# Reading a nanobody interface on MutM

The starting design is a 122-residue nanobody that sits against a surface of strands, loops and helix on formamidopyrimidine-DNA glycosylase MutM, a DNA repair enzyme from Alphaproteobacteria. All structures and outcomes here are computed, with each effect judged by comparing predicted interfaces rather than by experiment.

Target sequence: MPELPEVETVRRGLIPAMEGRRIISAQLRRKDLRFAFPDRMAERLTGTRVERLDRRAKYLLARLGSGETLLMHLGMSGRFSITADDLARQPGDFVYAPAANPAHDHVVLQLEGGATVTYNDPRRFGFMTLFETAQEASHPFLAPLGTSTEKFRTSCSKFSPTGMPS

Starting nanobody: EVQLQASGGGFVQPGGSLRLSCAASGATSNTYYQGWFRQAPGKEREFVSAILLDGGTSHYYADSVKGRFTISRDNSKNTVYLQMNSLRAEDTATYYCAWRIDIGGGRLELYWGQGTQVTVSS

Structure prediction before any mutation:
């Protein structure tokens, strides 16, 4: 079995770039991954704050200041890269992760504070959806998980190798 | 209801300058984001510049416009400006302004202005 991404490790790695930051811009480079992107996703993300980045099972959950939550599933090949802008020192010091083929960069977010977060997925088995945060308990992907303690399993070890829900 | 009016577009030669304005009416006192976007024919709408207004004022620019464009605001006139210098053919697009405003209960609504055309051609 191919190894699945460690979703908790991804969440922790994204937090410094995303949590508490406003999304300056969002670019979608195609209309779909496994499923169509939500209607007007780039506009719905633009200018709102990522209040918190949570995990429930294999899902990343970005809680937005708009009152919506962005749910992200990485599938088998989805990954994030982070590049930071050090404008005060050396223009052009941004280095994109050289191993990832940029033809598979599907979502690009510019964050307050100078970070660019890029979602890359060669197989496009991941997906993203947006929903009203107040309706999370009835969301089709999240309702089967119950109230879940998965978001708190990080204190005893660095990661869960599976990242999969119970 | 909040309404945004973008203006100041026109025809200009490469190397020229234009100043866009985005004036707002309605209840805008809790504005968190004031941005400019552009869309060329056959292309996706893309980010140009933004001012972030919560806890201070920060200015952001797309890499393609850094050093040439300057975003600014005049709070007394409820207006945001985009000064565009050293214009190039690739800057040709319809330019849109967008503001994020807290409409109550912490809900941030995004409002768009109508576009204003910028054409850079010899």
């Amino acid at each position: 079995m191919p190894e699945l991404p460690e979703v908790e490790t991804v969440r922790r790695g994204l937090i410094p770039a995303m949590e508490g930051r406003r999304i300056i811009s969002a670019q979608l480079r195609r209309k779909d991954l496994r499923f169509a992107f939500p209607d007007r996703m780039a506009e719905r993300l633009t200018g709102t704050r990522v209040e918190r980045l949570d995990r429930r099972a294999k899902y990343l959950l970005a809680r937005l200041g708009s009152g919506e939550t962005l749910l992200m599933h990485l599938g088998m090949s989805g990954r994030f890269s982070i590049t930071a802008d050090d404008l005060a020192r050396q223009p052009g010091d941004f280095v994109y992760a050289p191993a990832a083929n940029p033809a598979h960069d599907h979502v690009v977010l510019q964050l307050e504070g100078g970070a660019t977060v890029t979602y890359n997925d060669p197989r496009r088995f991941g997906f993203m959806t947006l929903f009203e945060t107040a309706q999370e308990a009835s969301h089709p992907f999240l309702a089967p998980l119950g109230t879940s303690t998965e978001k708190f399993r990080t204190s005893c070890s660095k990661f869960s190798p599976t990242g999969m829900p119970s | 209801e909040v309404q945004l009016q973008a203006s100041g577009g026109g025809f200009v030669q490469p190397g020229g300058s234009l100043r866009l304005s985005c004036a707002a009416s309605g209840a805008t006192s809790n504005t968190y984001y004031q941005g400019w976007f552009r869309q060329a024919p056959g292309k996706e709408r893309e980010f140009v510049s933004a001012i972030l207004l919560d806890g201070g004022t920060s200015h952001y620019y797309a890499d393609s416009v850094k050093g040439r464009f300057t975003i600014s605001r005049d709070n007394s006139k409820n207006t945001v400006y985009l000064q565009m210098n050293s214009l190039r053919a690739e800057d040709t697009a319809t330019y849109y302004c967008a503001w994020r405003i807290d409409i109550g209960g912490g809900r941030l609504e995004l409002y768009w202005g109508q576009g204003t055309q910028v054409t850079v051609s010899s």

Numbering runs sequentially along each chain, without an antibody scheme. MutM residues are marked "target"; all others belong to the nanobody.

In CDR1, Y33 lies across target I24, T46 and G47. In CDR2, L52 rests against target R22 and E112, while D54 pairs with target R49. CDR3 runs from target E43 to target S66 and E132, with R100 hydrogen-bonding to the target backbone. Framework residues F37, R45, F47, Y60 and W112 complete the contact surface.

Each round is compared with the reference, the best design so far, and mutations carry forward only if they improve on it. They come in pairs, so the share of each is a matter of inference.

## The CDR loops around target R22 and E43

Round 1. How does the design respond to L53V in CDR2 and R107D in CDR3?

Result: It scores far below the reference. L53 only grazes target R22, while R107 forms a salt bridge with target E132 and a hydrogen bond to the backbone of target S66. The variant cannot be placed reliably. Aspartate may be repelled by target E132, although valine could also contribute.

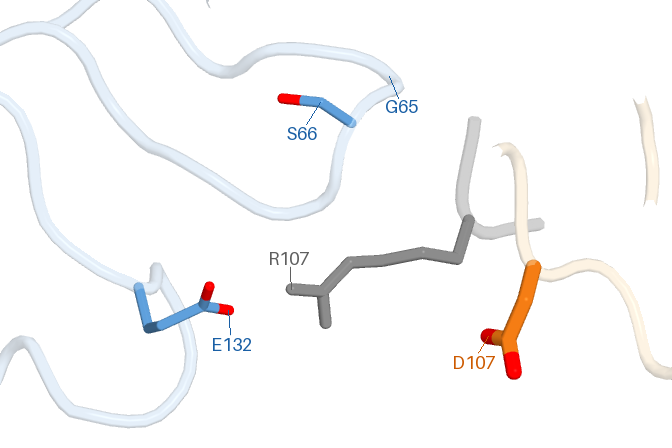
R107D overlaid on the reference pose near target G65, S66 and E132, with the old side chain gray, the new one orange and target residues blue. Here and below, any dashes link polar atoms that lie close in one sampled model; only those that persist from model to model count as bonds in the text.

Round 2. What follows from L53G in CDR2 and L110I in CDR3?

Result: The pair is predicted to be severely damaging. L110 originally leans on target E43, and the variant finds no dependable position. Isoleucine branches closer to the backbone and may fit differently, while glycine may loosen CDR2.

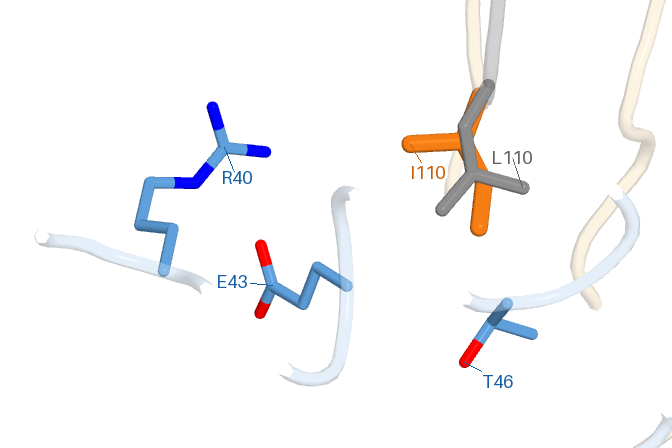
L110I overlaid on the reference pose beside target R40, E43 and T46.

Round 3. What is the effect of Y32M in CDR1 with D54S in CDR2?

Result: The change is computed to be highly unfavorable, and the binding mode becomes uncertain. Y32 hydrogen-bonds to target R22 through its backbone, which methionine could in principle do too. Serine cannot reproduce the salt bridge from D54 to target R49, making that the more evident loss.

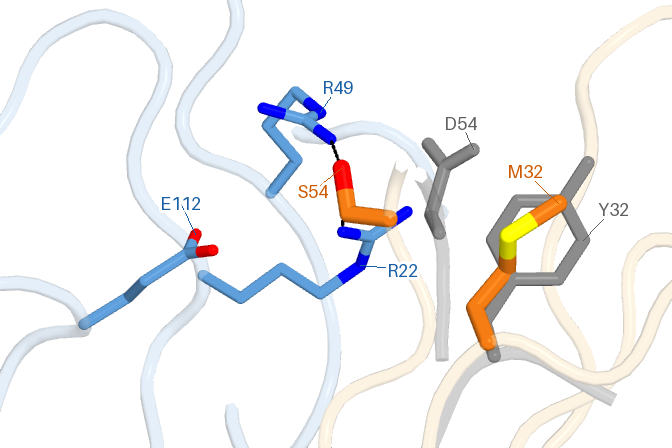
D54S and Y32M with target R22, R49 and E112.

Round 4. How do Y33H in CDR1 and L53E in CDR2 fare?

Result: The variant scores well below the reference, with no trustworthy placement. Y33 hydrogen-bonds to the backbone of target I24 and covers target I24, T46 and G47. The shorter, more polar histidine may do neither job well, and glutamate adds a charge next to D54.

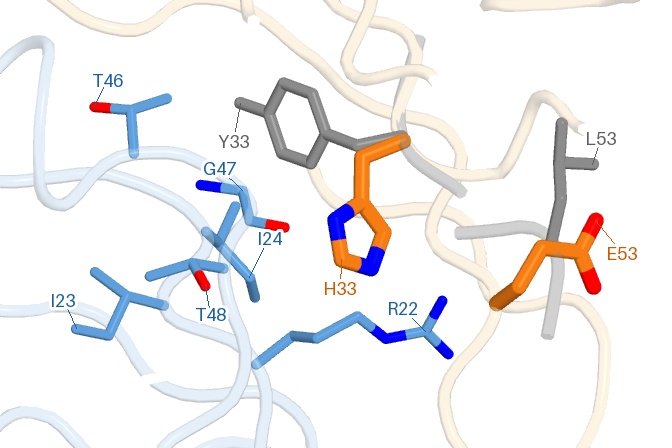
Y33H and L53E overlaid on the reference pose near target R22, I24, T46 and G47.

Round 5. What happens with L52Q in CDR2 and L110H in CDR3?

Result: Together they are predicted to be very damaging. L52 rests against target R22 and E112, and L110 against target E43; no clear arrangement replaces these contacts. Charged residues have nonpolar stems, which leucine may cover better than a polar substitute does.

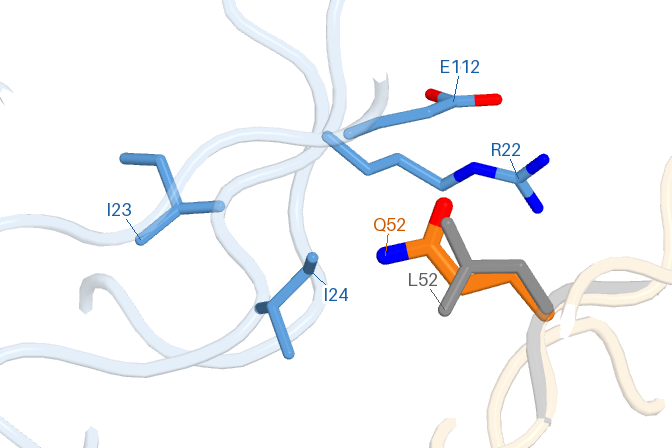
L52Q overlaid on the reference pose beside target R22, I24 and E112.

Round 6. Where do Y32Q in CDR1 and L110R in CDR3 leave the design?

Result: It scores far below the reference. Glutamine keeps the backbone that bonds to target R22, and arginine could in principle pair with target E43, yet the modelled complex is unreliable. The contacts offer no clear explanation.

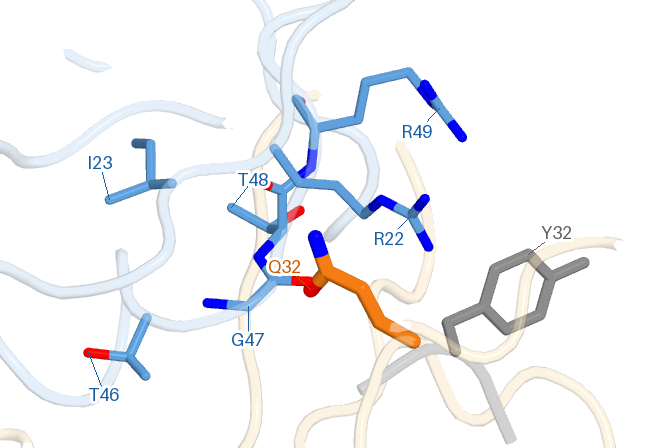
Y32Q overlaid on the reference pose near target R22, T48 and R49.

Round 7. What do L108P and L110V do within CDR3?

Result: They are computed to be strongly unfavorable, so the starting design remains the reference. The leucines lie against target G65 and E43 respectively, while the variant's position is unresolved. Proline restricts the backbone and valine shortens the reach, either of which could unsettle the loop.

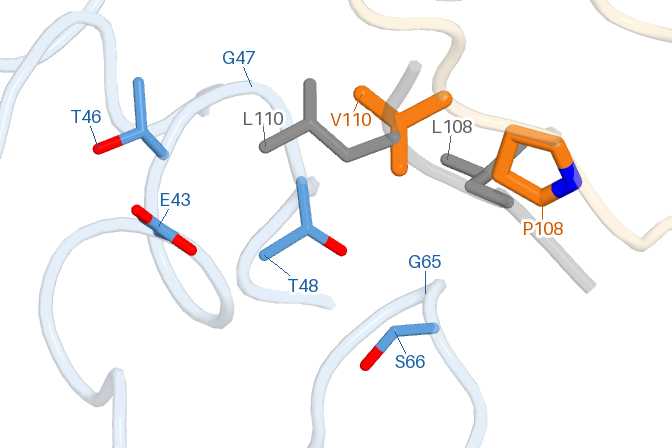
L108P and L110V with target E43, T46, G65 and S66.

## CDR1, its neighbors and the patch around target I24

Round 8. How does Y33F in CDR1 with R107T in CDR3 compare?

Result: This pair scores far lower and has no convincing fit. Phenylalanine keeps the ring but lacks the hydroxyl needed to bond to the backbone of target I24. Threonine gives up the reach and charge of R107 toward target E132, so the hydroxyl's importance is only suggested.

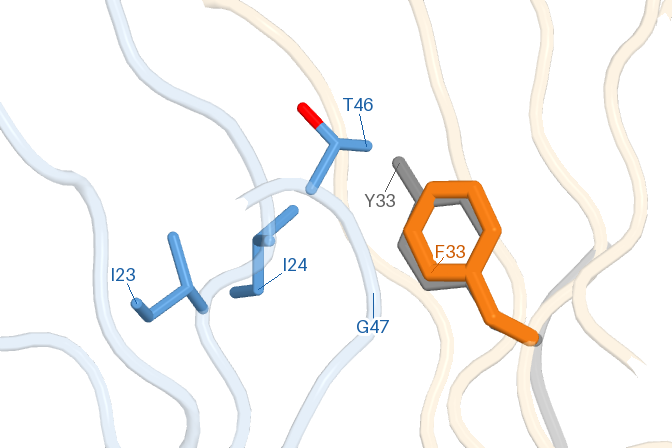
Y33F overlaid on the reference pose against target I24, T46 and G47.

Round 9. What comes of Y33W in CDR1 and R100L in CDR3?

Result: The combination is predicted to be heavily damaging. R100 hydrogen-bonds to the backbone of target E43, R44 and T46 and lies along target G47 and T48. A leucine side chain cannot donate such bonds, and tryptophan may crowd the space Y33 fills. The new contacts cannot be determined.

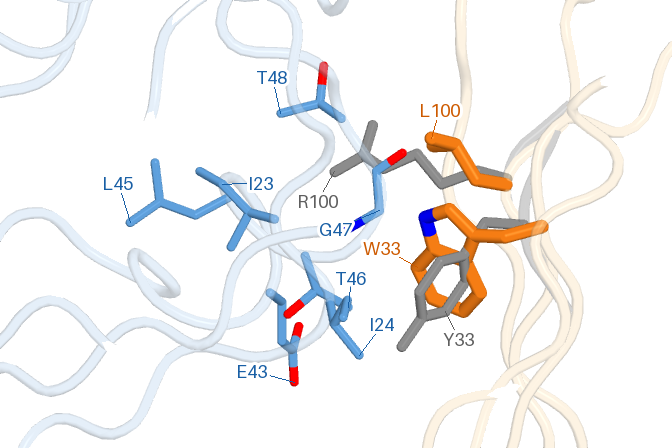
R100L and Y33W overlaid on the reference pose near target I24, E43, T46 and G47.

Round 10. How does CDR1 take Y32K and Y33R?

Result: These mutations are computed to be very unfavorable, leaving the docking in doubt. The ring covering target I24 disappears, and positive charges arrive near target R22 and R49. Poorer packing and repulsion are both plausible.

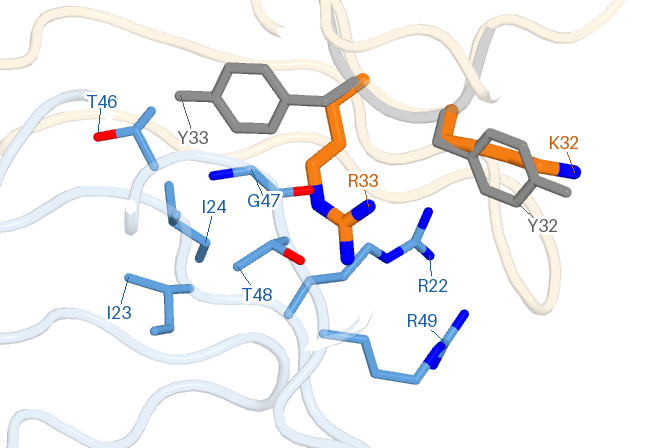
Y33R and Y32K overlaid on the reference pose near target R22, I24 and R49.

Round 11. What is the outcome of Y32D in CDR1 with L53E in CDR2?

Result: The design scores far below the reference. Both original residues meet target R22, so acids might seem suitable, but no credible complex emerges. L53E also appears in round 4 and may disturb CDR2, though neither round isolates it.

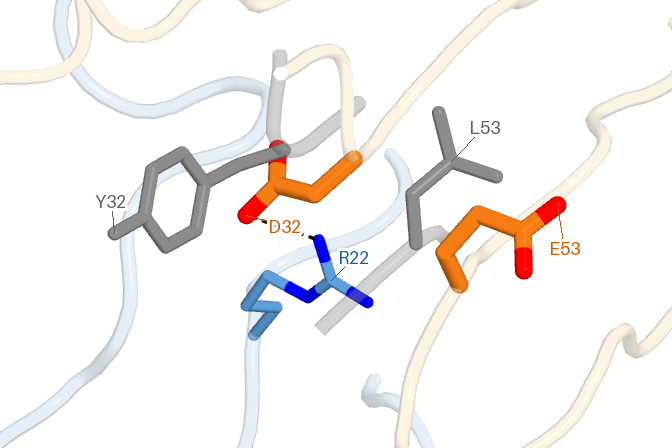
Y32D and L53E with target R22.

Round 12. How do Y33R in CDR1 and L52I in CDR2 perform?

Result: They are predicted to be highly damaging, and the nanobody's placement is unclear. Arginine again removes the flat ring over target I24, T46 and G47. Isoleucine stays nonpolar, but its shape may fit less well against target R22 and E112.

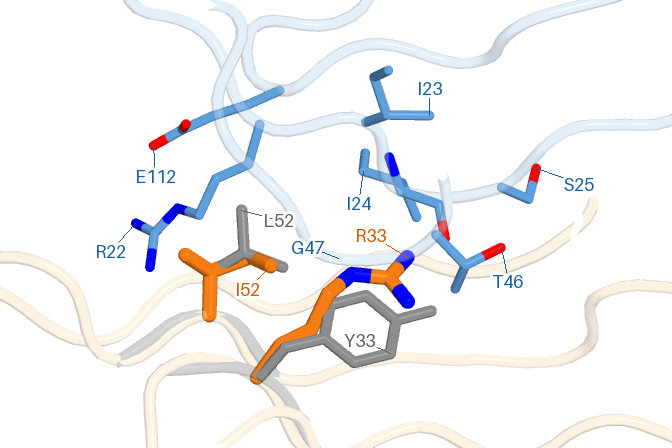
Y33R and L52I overlaid on the reference pose near target R22, I24, T46 and E112.

Round 13. What about L52A in CDR2 with R100K in CDR3?

Result: The pair is computed to be strongly unfavorable, and the reference is unchanged. No reliable interface forms. Alanine probably falls short of target R22 and E112. Lysine retains the charge of R100 but lacks the broad guanidinium group that can engage several backbone carbonyls at once.

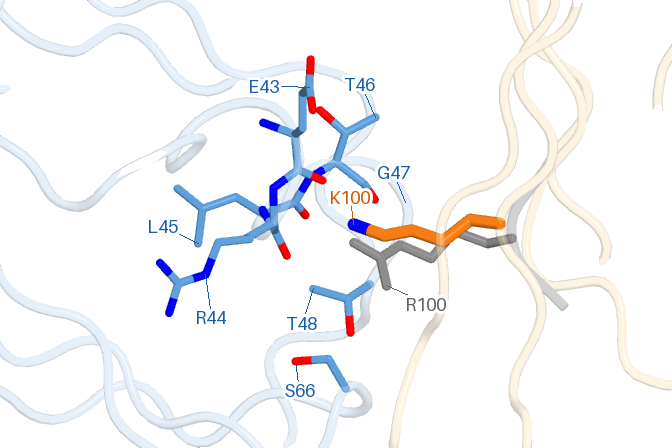
R100K overlaid on the reference pose beside target E43, R44 and T46.

## CDR3 along target G65 to G67

Round 14. What happens when CDR3 receives R107H and L108H?

Result: The variant scores above the reference and replaces it. H107 gives up the bonds to target S66 and E132 without forming a consistent contact, and H108 only brushes target G65. Elsewhere, D54 gains a salt bridge with target R22, and Y32 trades its backbone hydrogen bond to that arginine for packing against it. The local contacts do not explain the gain, which may come from this adjustment around target R22.

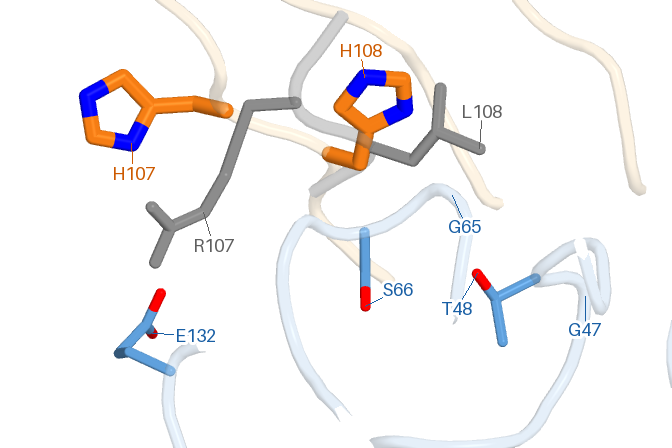
L108H and R107H with target G65, S66 and E132.

Round 15. How do Y32D in CDR1 and H108S in CDR3 affect this design?

Result: They are predicted to be strongly advantageous, and both enter the reference. D32 forms a salt bridge with target R22, where tyrosine simply rested. S108 replaces a glancing contact with target G65 by a main-chain hydrogen bond to the backbone of target S66, perhaps because a small residue lets the loop approach. H107 now lies against target G67 and hydrogen-bonds to target E132.

Neither mutation can claim the gain alone. Y32D scores poorly in round 11, alongside L53E and the original CDR3, so its value appears to depend on context.

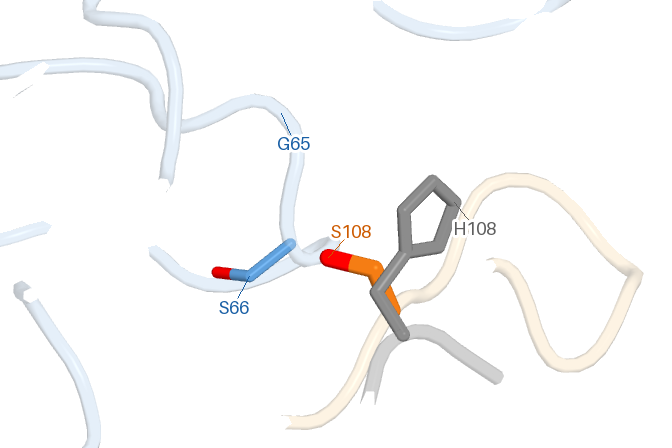
H108S beside target G65 and S66.

## CDR1 and the flank of CDR3

Round 16. What is the effect of D32T and Y33R in CDR1?

Result: The variant scores far below the reference and lacks a dependable orientation. Neutral threonine cannot keep the salt bridge to target R22. Arginine removes the ring covering target I24 and may add repulsion near the target's arginines.

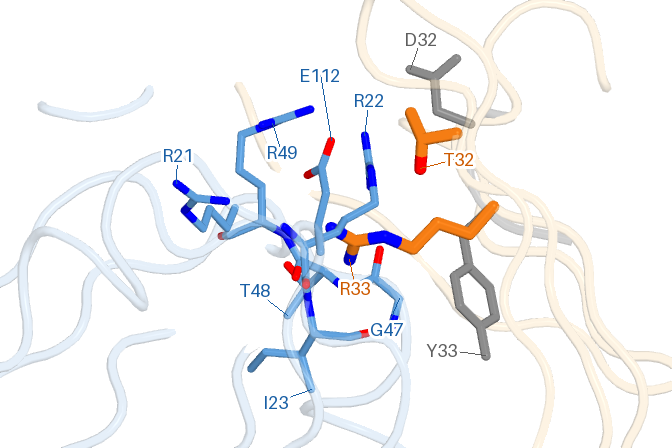
Y33R and D32T overlaid on the reference pose near target R21, R22 and R49.

Round 17. How do Y33K in CDR1 and G106S in CDR3 turn out?

Result: They are computed to be markedly unfavorable, with the complex poorly defined. Flexible lysine is unlikely to reproduce the packing of Y33 or its hydrogen bond to target I24. G106 skims target G65, S66 and G67, where an added side chain may crowd or reshape the loop.

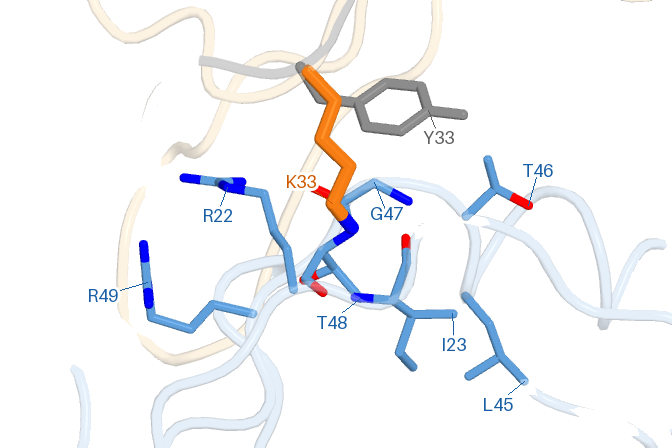
Y33K overlaid on the reference pose near target R22, T46 and G47.

Round 18. What follows from S108R and L110S in CDR3?

Result: The pair is predicted to be severely damaging, and the reference stands. The variant has no well-supported placement. Bulky arginine may hold the backbone away from target S66, while serine loses the nonpolar surface that L110 lays against target E43 and T46.

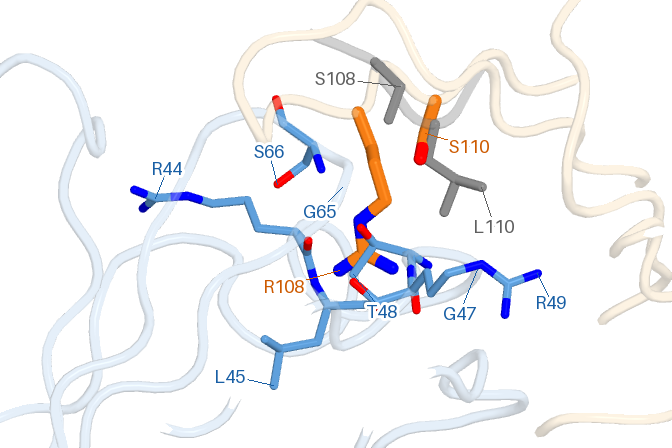
L110S and S108R overlaid on the reference pose near target R44, G65 and S66.

## What this target wants

The best design comes from round 15 and carries Y32D, R107H and L108S. It scores far above the start, and its interface is predicted with confidence.

Final nanobody: EVQLQASGGGFVQPGGSLRLSCAASGATSNTDYQGWFRQAPGKEREFVSAILLDGGTSHYYADSVKGRFTISRDNSKNTVYLQMNSLRAEDTATYYCAWRIDIGGGHSELYWGQGTQVTVSS

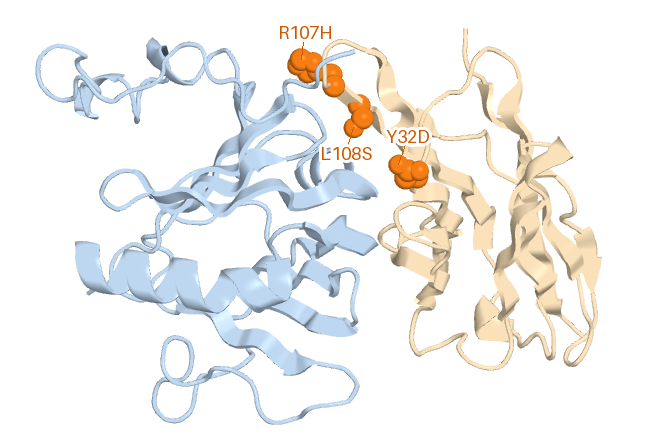
The whole final complex, with the target pale blue, the nanobody pale orange and the side chains that differ from the start as orange spheres.

The predictions favor keeping tyrosine at 33, for its ring and its hydrogen bond to target I24, and arginine at 100, for the backbone of target E43, R44 and T46. Leucines at 52 and 110 supply nonpolar contact on either side. Every variant altering one of these positions scores far lower, though always with a second mutation present. The same holds for L53, despite its slight contact.

Around target R22 and R49, the favored design presents acidic side chains, D32 and D54, although D54 also lies near the like-charged target E112. Along target S66 and G67, it uses a small serine at 108 and a histidine at 107 that reaches target E132. Framework F37, F47, Y60 and W112 provide further packing, but no round tests them.

The predictions argue against positive charge at 32 or 33, an acid at 53 or 107, and proline or arginine at 108. Even conservative swaps such as Y33F, R100K and L110I appear only in poorly scoring pairs, which suggests that this surface needs a close match of shape and hydrogen bonding as well as charge.